Nanobody substitutions against a bacterial thymidylate kinase-like domain

An aspartate sits on a helix of this bacterial thymidylate kinase-like domain-containing protein, placing a negative charge between a tyrosine and an isoleucine. The nanobody discussed here lay across that helix and reached the surfaces around it. All structures and outcomes were computed rather than measured, with binding changes reflecting how a structure prediction model rated each variant's interface.

Target sequence: MKKNGHHIIFEGAELVGKSYVMSQVYDIVEAKYNATGNILDGCHWFNSDIGIFGTRFGKPCIEKYVEMLEILKEKNVLFEKFHISDIVYNRLRGNIAISYKSVEKKLLRLEAKIILCTIKEDESVFQKRIQDRLRLYPHYTRILKSPGWYIGQQRKYINEIKKTKLPHLIVDMTEIPNEKSSKDILRWIGEI

Starting nanobody: EVQLVESGGGLVQPGGSLRLSCAASGFWFILYRMSWVRQAPGKGLEWIGRITASGHTAYNPSLKSLVTISRDNSKNTLYLQMNSLRAEDTATYYCARILYQDRSDNYNDLGVIDYWGQGTTVTVSS

In silico complex, binder last:
Amino acid sequence: MKKNGHHIIFEGAELVGKSYVMSQVYDIVEAKYNATGNILDGCHWFNSDIGIFGTRFGKPCIEKYVEMLEILKEKNVLFEKFHISDIVYNRLRGNIAISYKSVEKKLLRLEAKIILCTIKEDESVFQKRIQDRLRLYPHYTRILKSPGWYIGQQRKYINEIKKTKLPHLIVDMTEIPNEKSSKDILRWIGEI
Amino acid sequence: EVQLVESGGGLVQPGGSLRLSCAASGFWFILYRMSWVRQAPGKGLEWIGRITASGHTAYNPSLKSLVTISRDNSKNTLYLQMNSLRAEDTATYYCARILYQDRSDNYNDLGVIDYWGQGTTVTVSS
Repeated sequence: MKKNGHHIIFEGAELVGKSYVMSQVYDIVEAKYNATGNILDGCHWFNSDIGIFGTRFGKPCIEKYVEMLEILKEKNVLFEKFHISDIVYNRLRGNIAISYKSVEKKLLRLEAKIILCTIKEDESVFQKRIQDRLRLYPHYTRILKSPGWYIGQQRKYINEIKKTKLPHLIVDMTEIPNEKSSKDILRWIGEI
Repeated sequence: EVQLVESGGGLVQPGGSLRLSCAASGFWFILYRMSWVRQAPGKGLEWIGRITASGHTAYNPSLKSLVTISRDNSKNTLYLQMNSLRAEDTATYYCARILYQDRSDNYNDLGVIDYWGQGTTVTVSS
């Protein structure tokens, strides 16, 4: 009898540490499932954020990504952002409501789970994250927003996660390094 | 407390081979990508490569044919195999823990290193 792989969606505001915790979960799952050297059996990192969120392309692309996941249902797939990000960005870009009822029904059948990454809503914490990003990527000065903007973004993610019927776990990424969040996720999905 | 302890350095003749080890403790080794970096006398730091928990490697292109990074997650140990050593490979070799790295395999992206070992010295001389 064939089982679904792990289907995990990582959501959260920019700068909250999604890719940090994703990389730790990815590395563990990849190591366990690709022990035979079959890349397809390992773990697949899919970044949905190609600039489509809050645009007319968001929902059609997300619908196609779900079709991709249906084809790959037995494989481990981690999404960096997904439909909740599109809901949040539509709210931010013009207070536009967008529905993903059909997508969530399919995601429920695929046993998809959501990890919402959050940090303490303190402007100084966000400011430090902004400065850390600028030290790594100085050219980001053109696209980074204020700490208040990111706190607002996070509050919208928190509001939207309350509405989903999908299983979800909220993790606190205020401190890095943060082994607790990765451990909690791995336990929740049954890998430790 | 996080500790990284390198060993296996010493004197080796040109053309020889050497394997360095790094014993890790005080943290969940398998959660972290690991790296090797070296510093020749009077020179800056030179990145050698990194390895993920699953064994996927990325190398400095100038060193790719000369080195192999491996890890044994059951022993919390990182390894650097070096072959065909030359005098210019004389350096102190450091084991490093990567806190954060972009998904890119580009050798120009060293990531953020938060812990270093004390280093082990390799001298290539006849």

Numbering runs sequentially along each chain and follows no antibody scheme. Each mutant was made from and compared with the working design, the best sequence up to that point.

The first mutant changed the nanobody's arginine 33 to asparagine in CDR1 and tyrosine 100 to aspartate in CDR3. Arg33 had formed a salt bridge with target Asp27, and Tyr100 had rested against target Tyr20. Predicted affinity fell sharply, and no reliable binding arrangement emerged. Removing a positive charge and adding a negative one near Asp27 was a plausible cause.

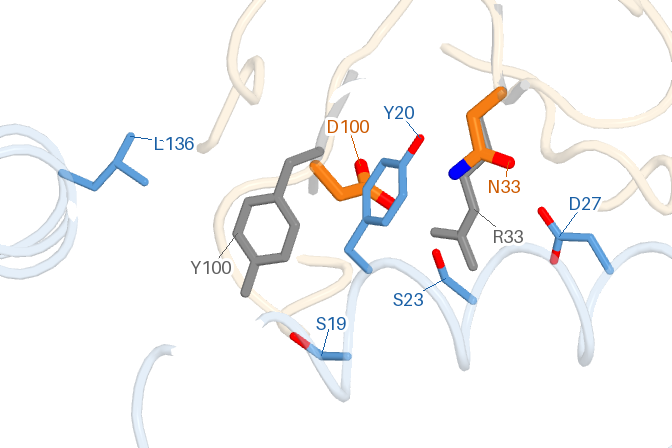
Asn33 and Asp100 overlaid on the earlier pose near target Tyr20 and Asp27, with old side chains gray, new ones orange and target residues blue. Here and below, any dashes link polar atoms that lie close in one sampled model; the discussion ignores those that don't recur across predictions.

Next came serine 54 to asparagine in CDR2 and asparagine 106 to tyrosine in CDR3. Ser54 had touched target Glu30 and Ala31, while Asn106 had no consistent partner. The pair was predicted to be neutral and was not kept. Asn54 preserved the serine's contacts, Tyr106 reached target Ser23, Tyr26 and Trp45, and binder Ser104 met target Tyr137. Binder Tyr100 left Tyr20, however, which may have offset those gains.

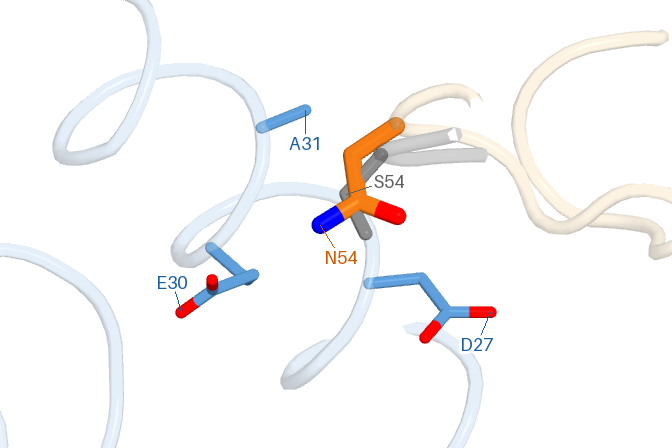
Serine 54 to asparagine beside target Asp27, Glu30 and Ala31.

Arginine 33 to asparagine was then paired with arginine 103 to histidine. Arg33 had bridged to target Asp27, while Arg103 in CDR3 had bridged to target Glu80 and touched Asn47. The mutant was predicted to be strongly deleterious and could not be placed with confidence. Neither shorter, largely uncharged replacement was likely to sustain a salt bridge.

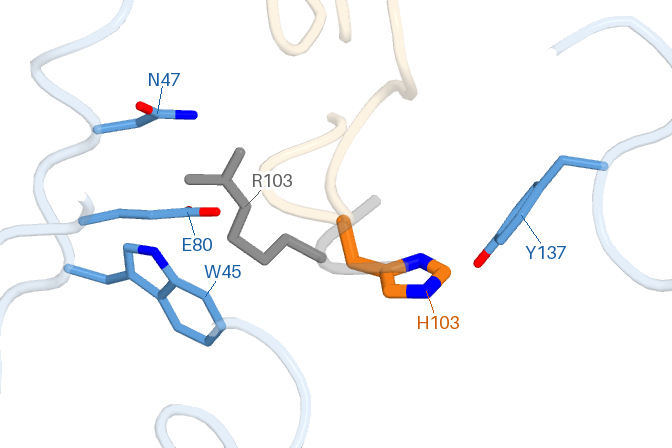
Arginine 103 to histidine near target Trp45, Asn47 and Glu80.

In CDR2, threonine 52 to glutamate accompanied serine 54 to leucine. Thr52 had grazed target Asp27, and Ser54 had lain against Glu30 and Ala31. The modelled interaction became far weaker, leaving the geometry uncertain. Glutamate may have been repelled by this acidic stretch, or leucine may have suited its polar surface poorly.

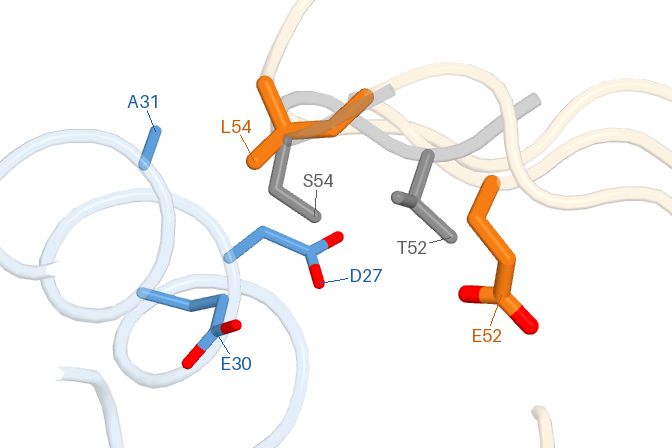
The Glu52 and Leu54 substitutions near target Asp27, Glu30 and Ala31.

Another mutant combined tryptophan 28 to aspartate in CDR1 with valine 112 to leucine in CDR3. Trp28 had covered target Lys183 and Ile192, and Val112 had touched target Leu136. Predicted affinity hardly moved, so the working design stayed. Asp28 formed a salt bridge with Lys183 but sat close to target Glu179, so attraction and repulsion may have cancelled. Leu112 found no lasting contact here.

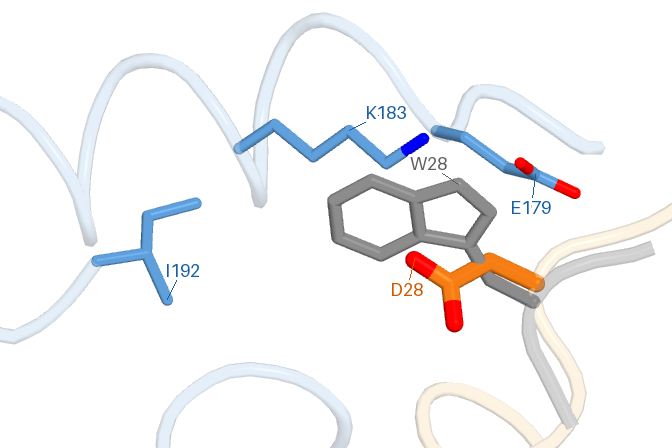
Tryptophan 28 to aspartate among target Glu179, Lys183 and Ile192.

Leucine 31 to tyrosine was tested with arginine 103 to isoleucine. Leu31 of CDR1 had nestled among target Gln24, Ile28 and Glu179, and Arg103 had engaged Asn47 and Glu80. The pair was predicted to destabilize the complex severely, and no dependable pose remained. Tyrosine may have been too large for the leucine's niche, and isoleucine could not pair with Glu80.

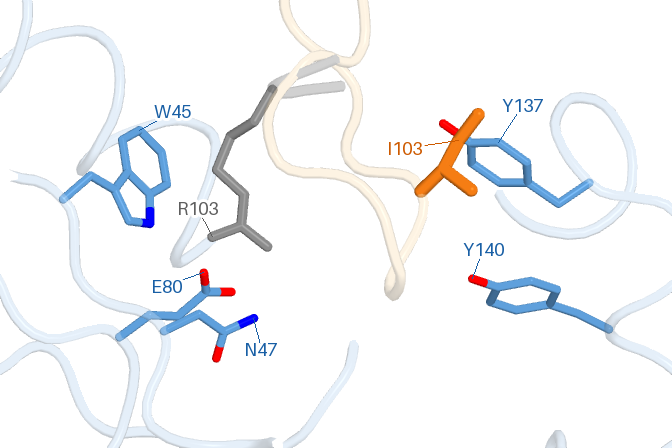
Arginine 103 to isoleucine, overlaid on the earlier pose near target Asn47 and Glu80.

Leucine 31 to histidine followed, together with leucine 99 to tyrosine. Leu31 had occupied that same niche, while Leu99 in CDR3 had contacted target Tyr20, Ile176 and Pro177. A large loss of affinity was predicted, with no trustworthy placement. Both sites may prefer a compact aliphatic group to a polar ring, although the effects were not separated.

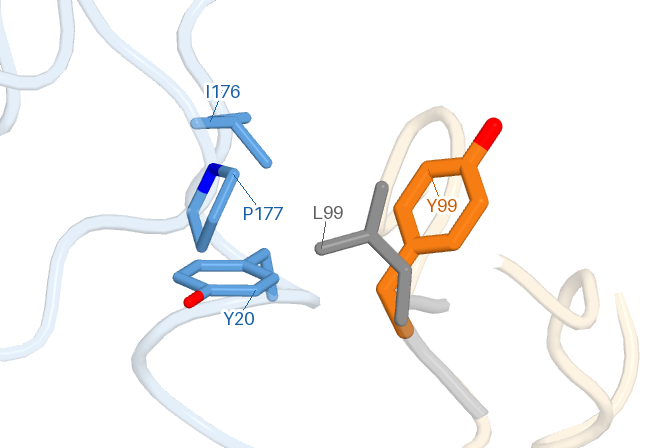
Leucine 99 to tyrosine, overlaid on the earlier pose by target Tyr20, Ile176 and Pro177.

The next mutant carried histidine 56 to arginine in CDR2 and glycine 111 to arginine in CDR3, where neither original residue had steadily touched the target. It was predicted to be beneficial, and both substitutions entered the working design. Arg111 hydrogen bonded to the backbone of target Arg135 and Arg56 brushed target Tyr26, although binder Tyr100 lost Tyr20. The long side chains probably helped by spanning gaps that the old residues could not.

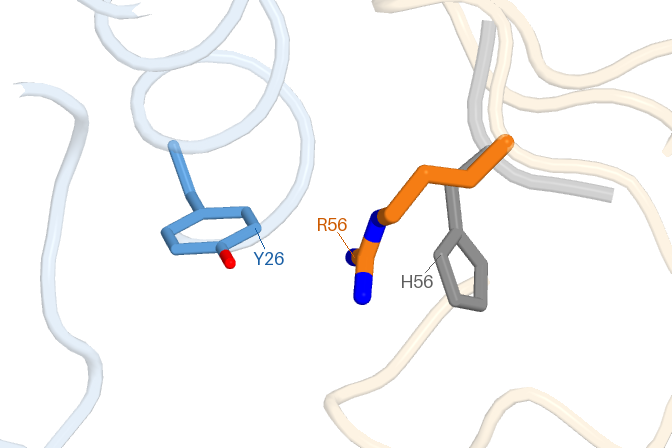
Histidine 56 to arginine beside target Tyr26.

On that background, alanine 53 to lysine in CDR2 was combined with aspartate 102 to tryptophan in CDR3. Ala53 had sat against target Asp27, and Asp102 had skimmed target Ser19, Ser23, Trp45 and Tyr137. Predicted affinity dropped steeply, and the binding mode was unresolved. Crowding by either larger residue could have outweighed any attraction between lysine and Asp27.

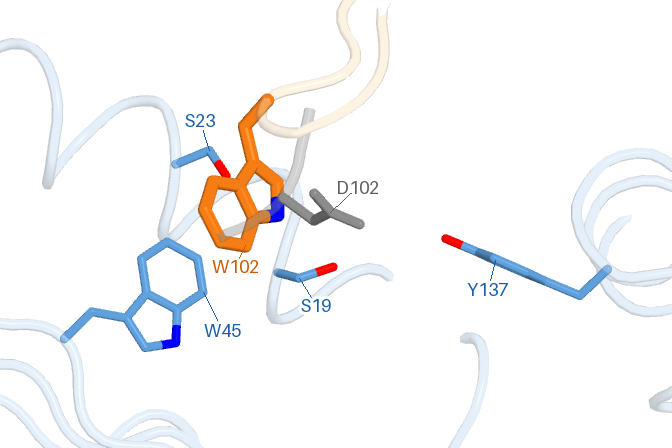
Aspartate 102 to tryptophan near target Ser19, Ser23, Trp45 and Tyr137.

Within CDR3, leucine 99 to valine came with glutamine 101 to tyrosine. Leu99 had been touching target Ile176 and Pro177, while Gln101 lay loosely along the target helix between Ser19 and Asp27. The modelled interaction was essentially unchanged, and neither was retained. Val99 now met Tyr20, Tyr101 met Ile176, and binder Arg103 regained Asn47, suggesting a reshuffling of partners without net benefit.

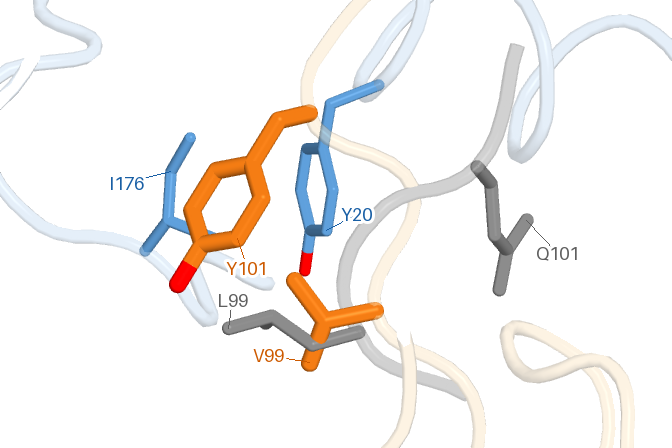
The Val99 and Tyr101 substitutions near target Tyr20 and Ile176, with the old binder overlaid on the new pose.

Leucine 31 to isoleucine was then joined by aspartate 102 to glutamate. Leu31 had contacted target Gln24, Ile28, Glu179 and Ser182, whereas Asp102 had only glancing contacts around target Trp45. Although conservative, the pair was predicted to be highly deleterious and gave no convincing complex. Position 31 may need leucine's exact shape, or position 102 may lack room for anything longer.

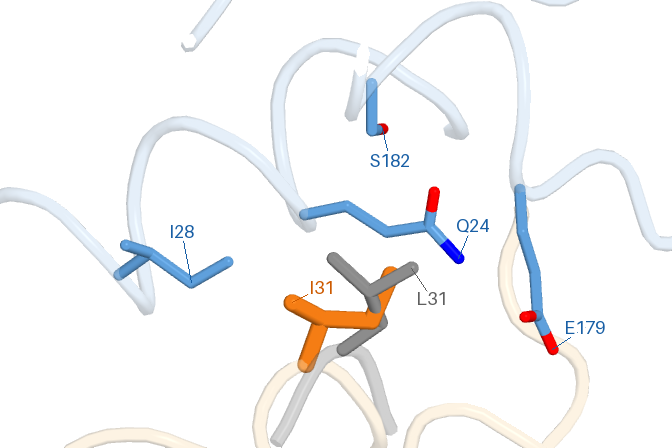
Leucine 31 to isoleucine, overlaid on the earlier pose among target Gln24, Ile28, Glu179 and Ser182.

Serine 54 to aspartate was tried alongside arginine 97 to threonine. Ser54 had adjoined target Glu30 and Ala31, and Arg97, at the base of CDR3, had just reached target Pro177. These were expected to reduce affinity greatly, and the nanobody's position became uncertain. Since asparagine had been tolerated at 54, repulsion from Glu30 was a reasonable suspect, though Arg97 may also have supported its loop.

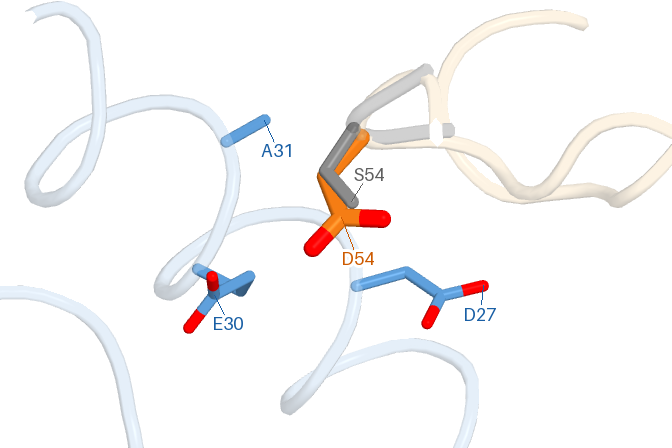
Serine 54 to aspartate, overlaid on the earlier pose near target Asp27, Glu30 and Ala31.

The following mutant changed tryptophan 28 to tyrosine and arginine 56 to tyrosine. Trp28 had leaned on target Lys183 and Ile192, with its backbone hydrogen bonded to Glu179, and Arg56 had lightly touched target Tyr26. The modelled interaction weakened drastically. With no credible pose, contacts could not explain the loss, especially as an earlier mutant had tolerated aspartate at 28.

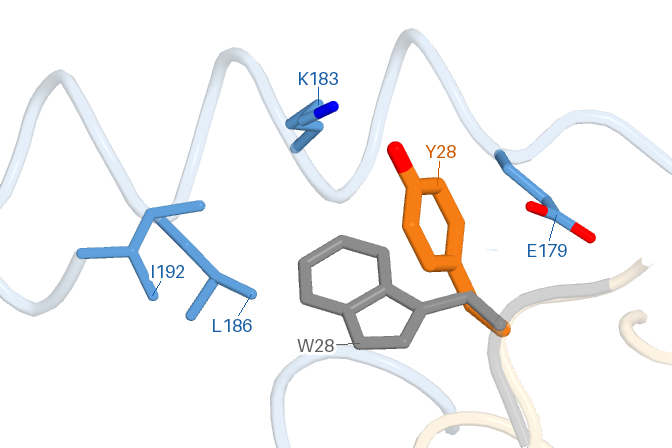
Tryptophan 28 to tyrosine, overlaid on the earlier pose by target Glu179, Lys183 and Ile192.

Glutamine 101 to asparagine was paired with arginine 111 to tyrosine. Gln101 had skirted the target helix, and Arg111 had bonded to the backbone of target Arg135. Predicted affinity decreased. Asn101 only grazed target Ser19 and Tyr20, and Tyr111 held no steady contact, though binder Leu110 picked up target Tyr137. The missing backbone hydrogen bond probably contributed.

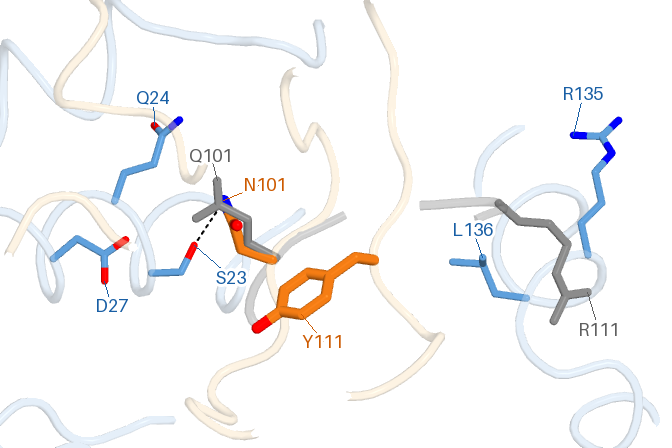
The Asn101 and Tyr111 substitutions with target Ser23, Asp27, Arg135 and Leu136.

Glutamine 101 to tyrosine then reappeared with valine 112 to leucine. Gln101 had made only faint contact with the target helix, and Val112 had no regular partner in this background. The combination was predicted to stabilize the complex and became the working design. Tyr101 lay against target Ser23, Tyr26, Asp27 and Trp45 and hydrogen bonded to Asp27, while Leu112 reached Leu136. Binder Tyr100 settled onto Ser19 and Tyr20, and Arg33 pressed against Asp27 as Ala53 withdrew. Each substitution had previously appeared in a neutral mutant, so context evidently mattered. Perhaps retaining Leu99 helped direct the new ring toward the helix.

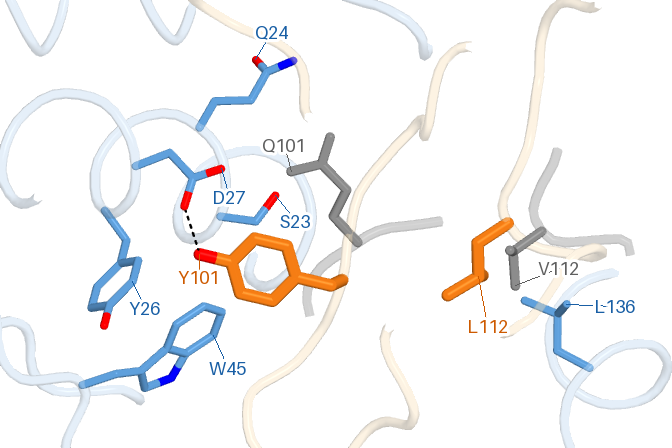
The Tyr101 and Leu112 substitutions with target Ser23, Tyr26, Asp27, Trp45 and Leu136.

From there, arginine 33 to valine was combined with tyrosine 101 to arginine. Both old residues had engaged target Asp27, and Tyr101 had also touched Ser23, Tyr26 and Trp45. The mutant was expected to reduce affinity severely. Arg101 took over the salt bridge and kept Ser23, but lost the aromatic neighbours. Val33 scarcely reached Asp27, and binder Leu99 left Tyr20. Charge pairing alone apparently could not replace the surrounding packing.

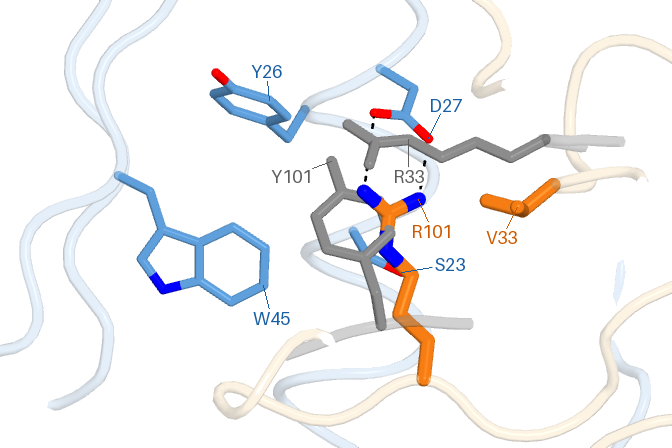
The Val33 and Arg101 substitutions near target Ser23, Tyr26, Asp27 and Trp45.

Tyrosine 101 to asparagine came with arginine 111 to glycine. Tyr101 had spanned the target helix and Trp45, while Arg111 now rested on target Leu136 and hydrogen bonded to its backbone. Predicted affinity was much lower. Asn101 kept Ser23 and the hydrogen bond to Asp27 but missed Tyr26 and Trp45, and Gly111 hardly met Leu136. The likely cost was the loss of the ring, the backbone bond, or both.

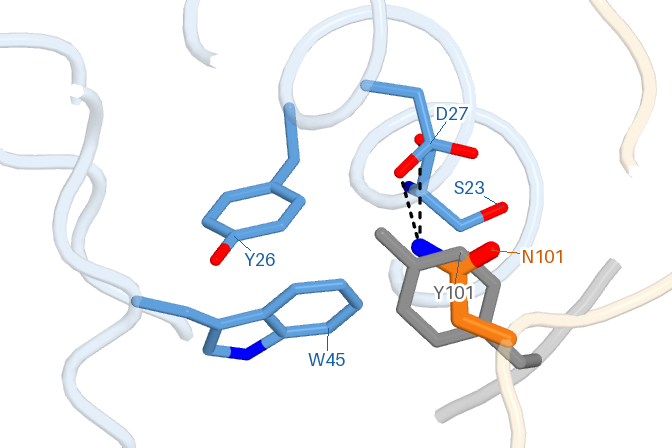
Tyrosine 101 to asparagine beside target Ser23, Tyr26, Asp27 and Trp45.

Tryptophan 28 to aspartate was also tested with tyrosine 100 to leucine. Trp28 had contacted target Lys183 and Ile192, and Tyr100 had covered target Ser19 and Tyr20. The pair was predicted to be deleterious. Asp28 bridged to Lys183 and bonded through its backbone to target Glu179, whose like charge was again close. Leu100 only brushed Tyr20 and Leu136, and binder Tyr101 lost Tyr26 and Trp45, suggesting that Tyr100 had helped position its neighbour.

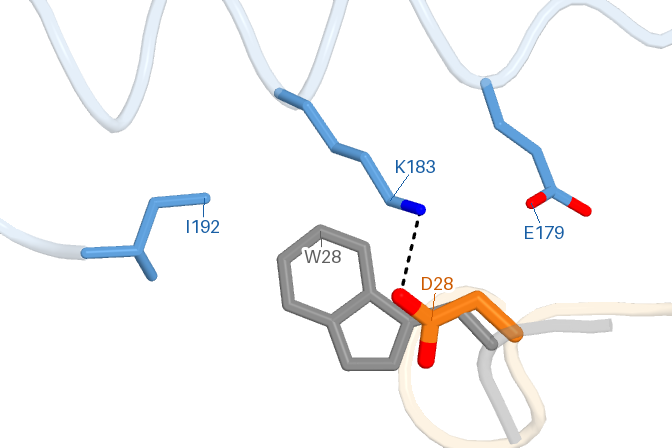
Tryptophan 28 to aspartate near target Glu179, Lys183 and Ile192.

The best design overall carried histidine 56 to arginine, glutamine 101 to tyrosine, glycine 111 to arginine and valine 112 to leucine. Its modelled interaction was far stronger than that of the starting nanobody, although confidence in the predicted interface was moderate.

Final nanobody: EVQLVESGGGLVQPGGSLRLSCAASGFWFILYRMSWVRQAPGKGLEWIGRITASGRTAYNPSLKSLVTISRDNSKNTLYLQMNSLRAEDTATYYCARILYYDRSDNYNDLRLIDYWGQGTTVTVSS

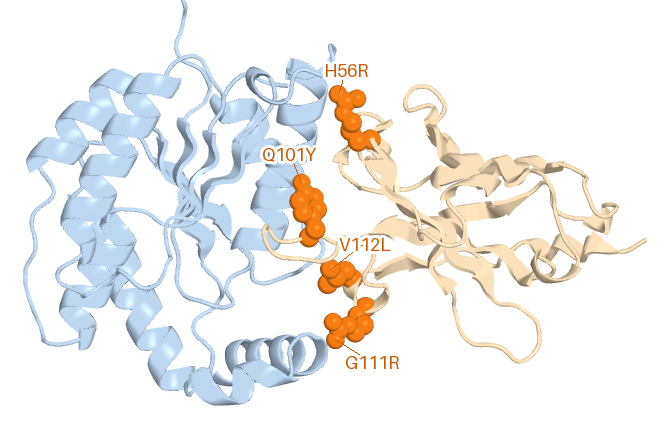
The whole final complex, with the target pale blue, the binder pale orange and side chains that differ from the start as orange spheres.

Taken together, the predictions favored a binder that met target Asp27 with both a salt bridge from Arg33 and a hydrogen bond from Tyr101, whose ring also reached target Tyr26 and Trp45. Around that centre they favored hydrophobic packing: Leu31 against target Ile28, Leu99 and Tyr100 around target Tyr20, Leu112 on target Leu136, and Trp28 over target Lys183 and Ile192. Hydrogen bond donors with long reach suited the edges, where Tyr32 met target Glu179, and Arg56 and Arg111 met the target backbone at Asn34 and Leu136, respectively.

The predictions disfavored mutants that removed Arg33 or Arg103, reshaped Leu31, enlarged Asp102, put acidic residues in CDR2 opposite target Asp27 and Glu30, or gave up the rings at 100 and 101. Because every substitution came with a partner, these preferences for individual positions remain inferences.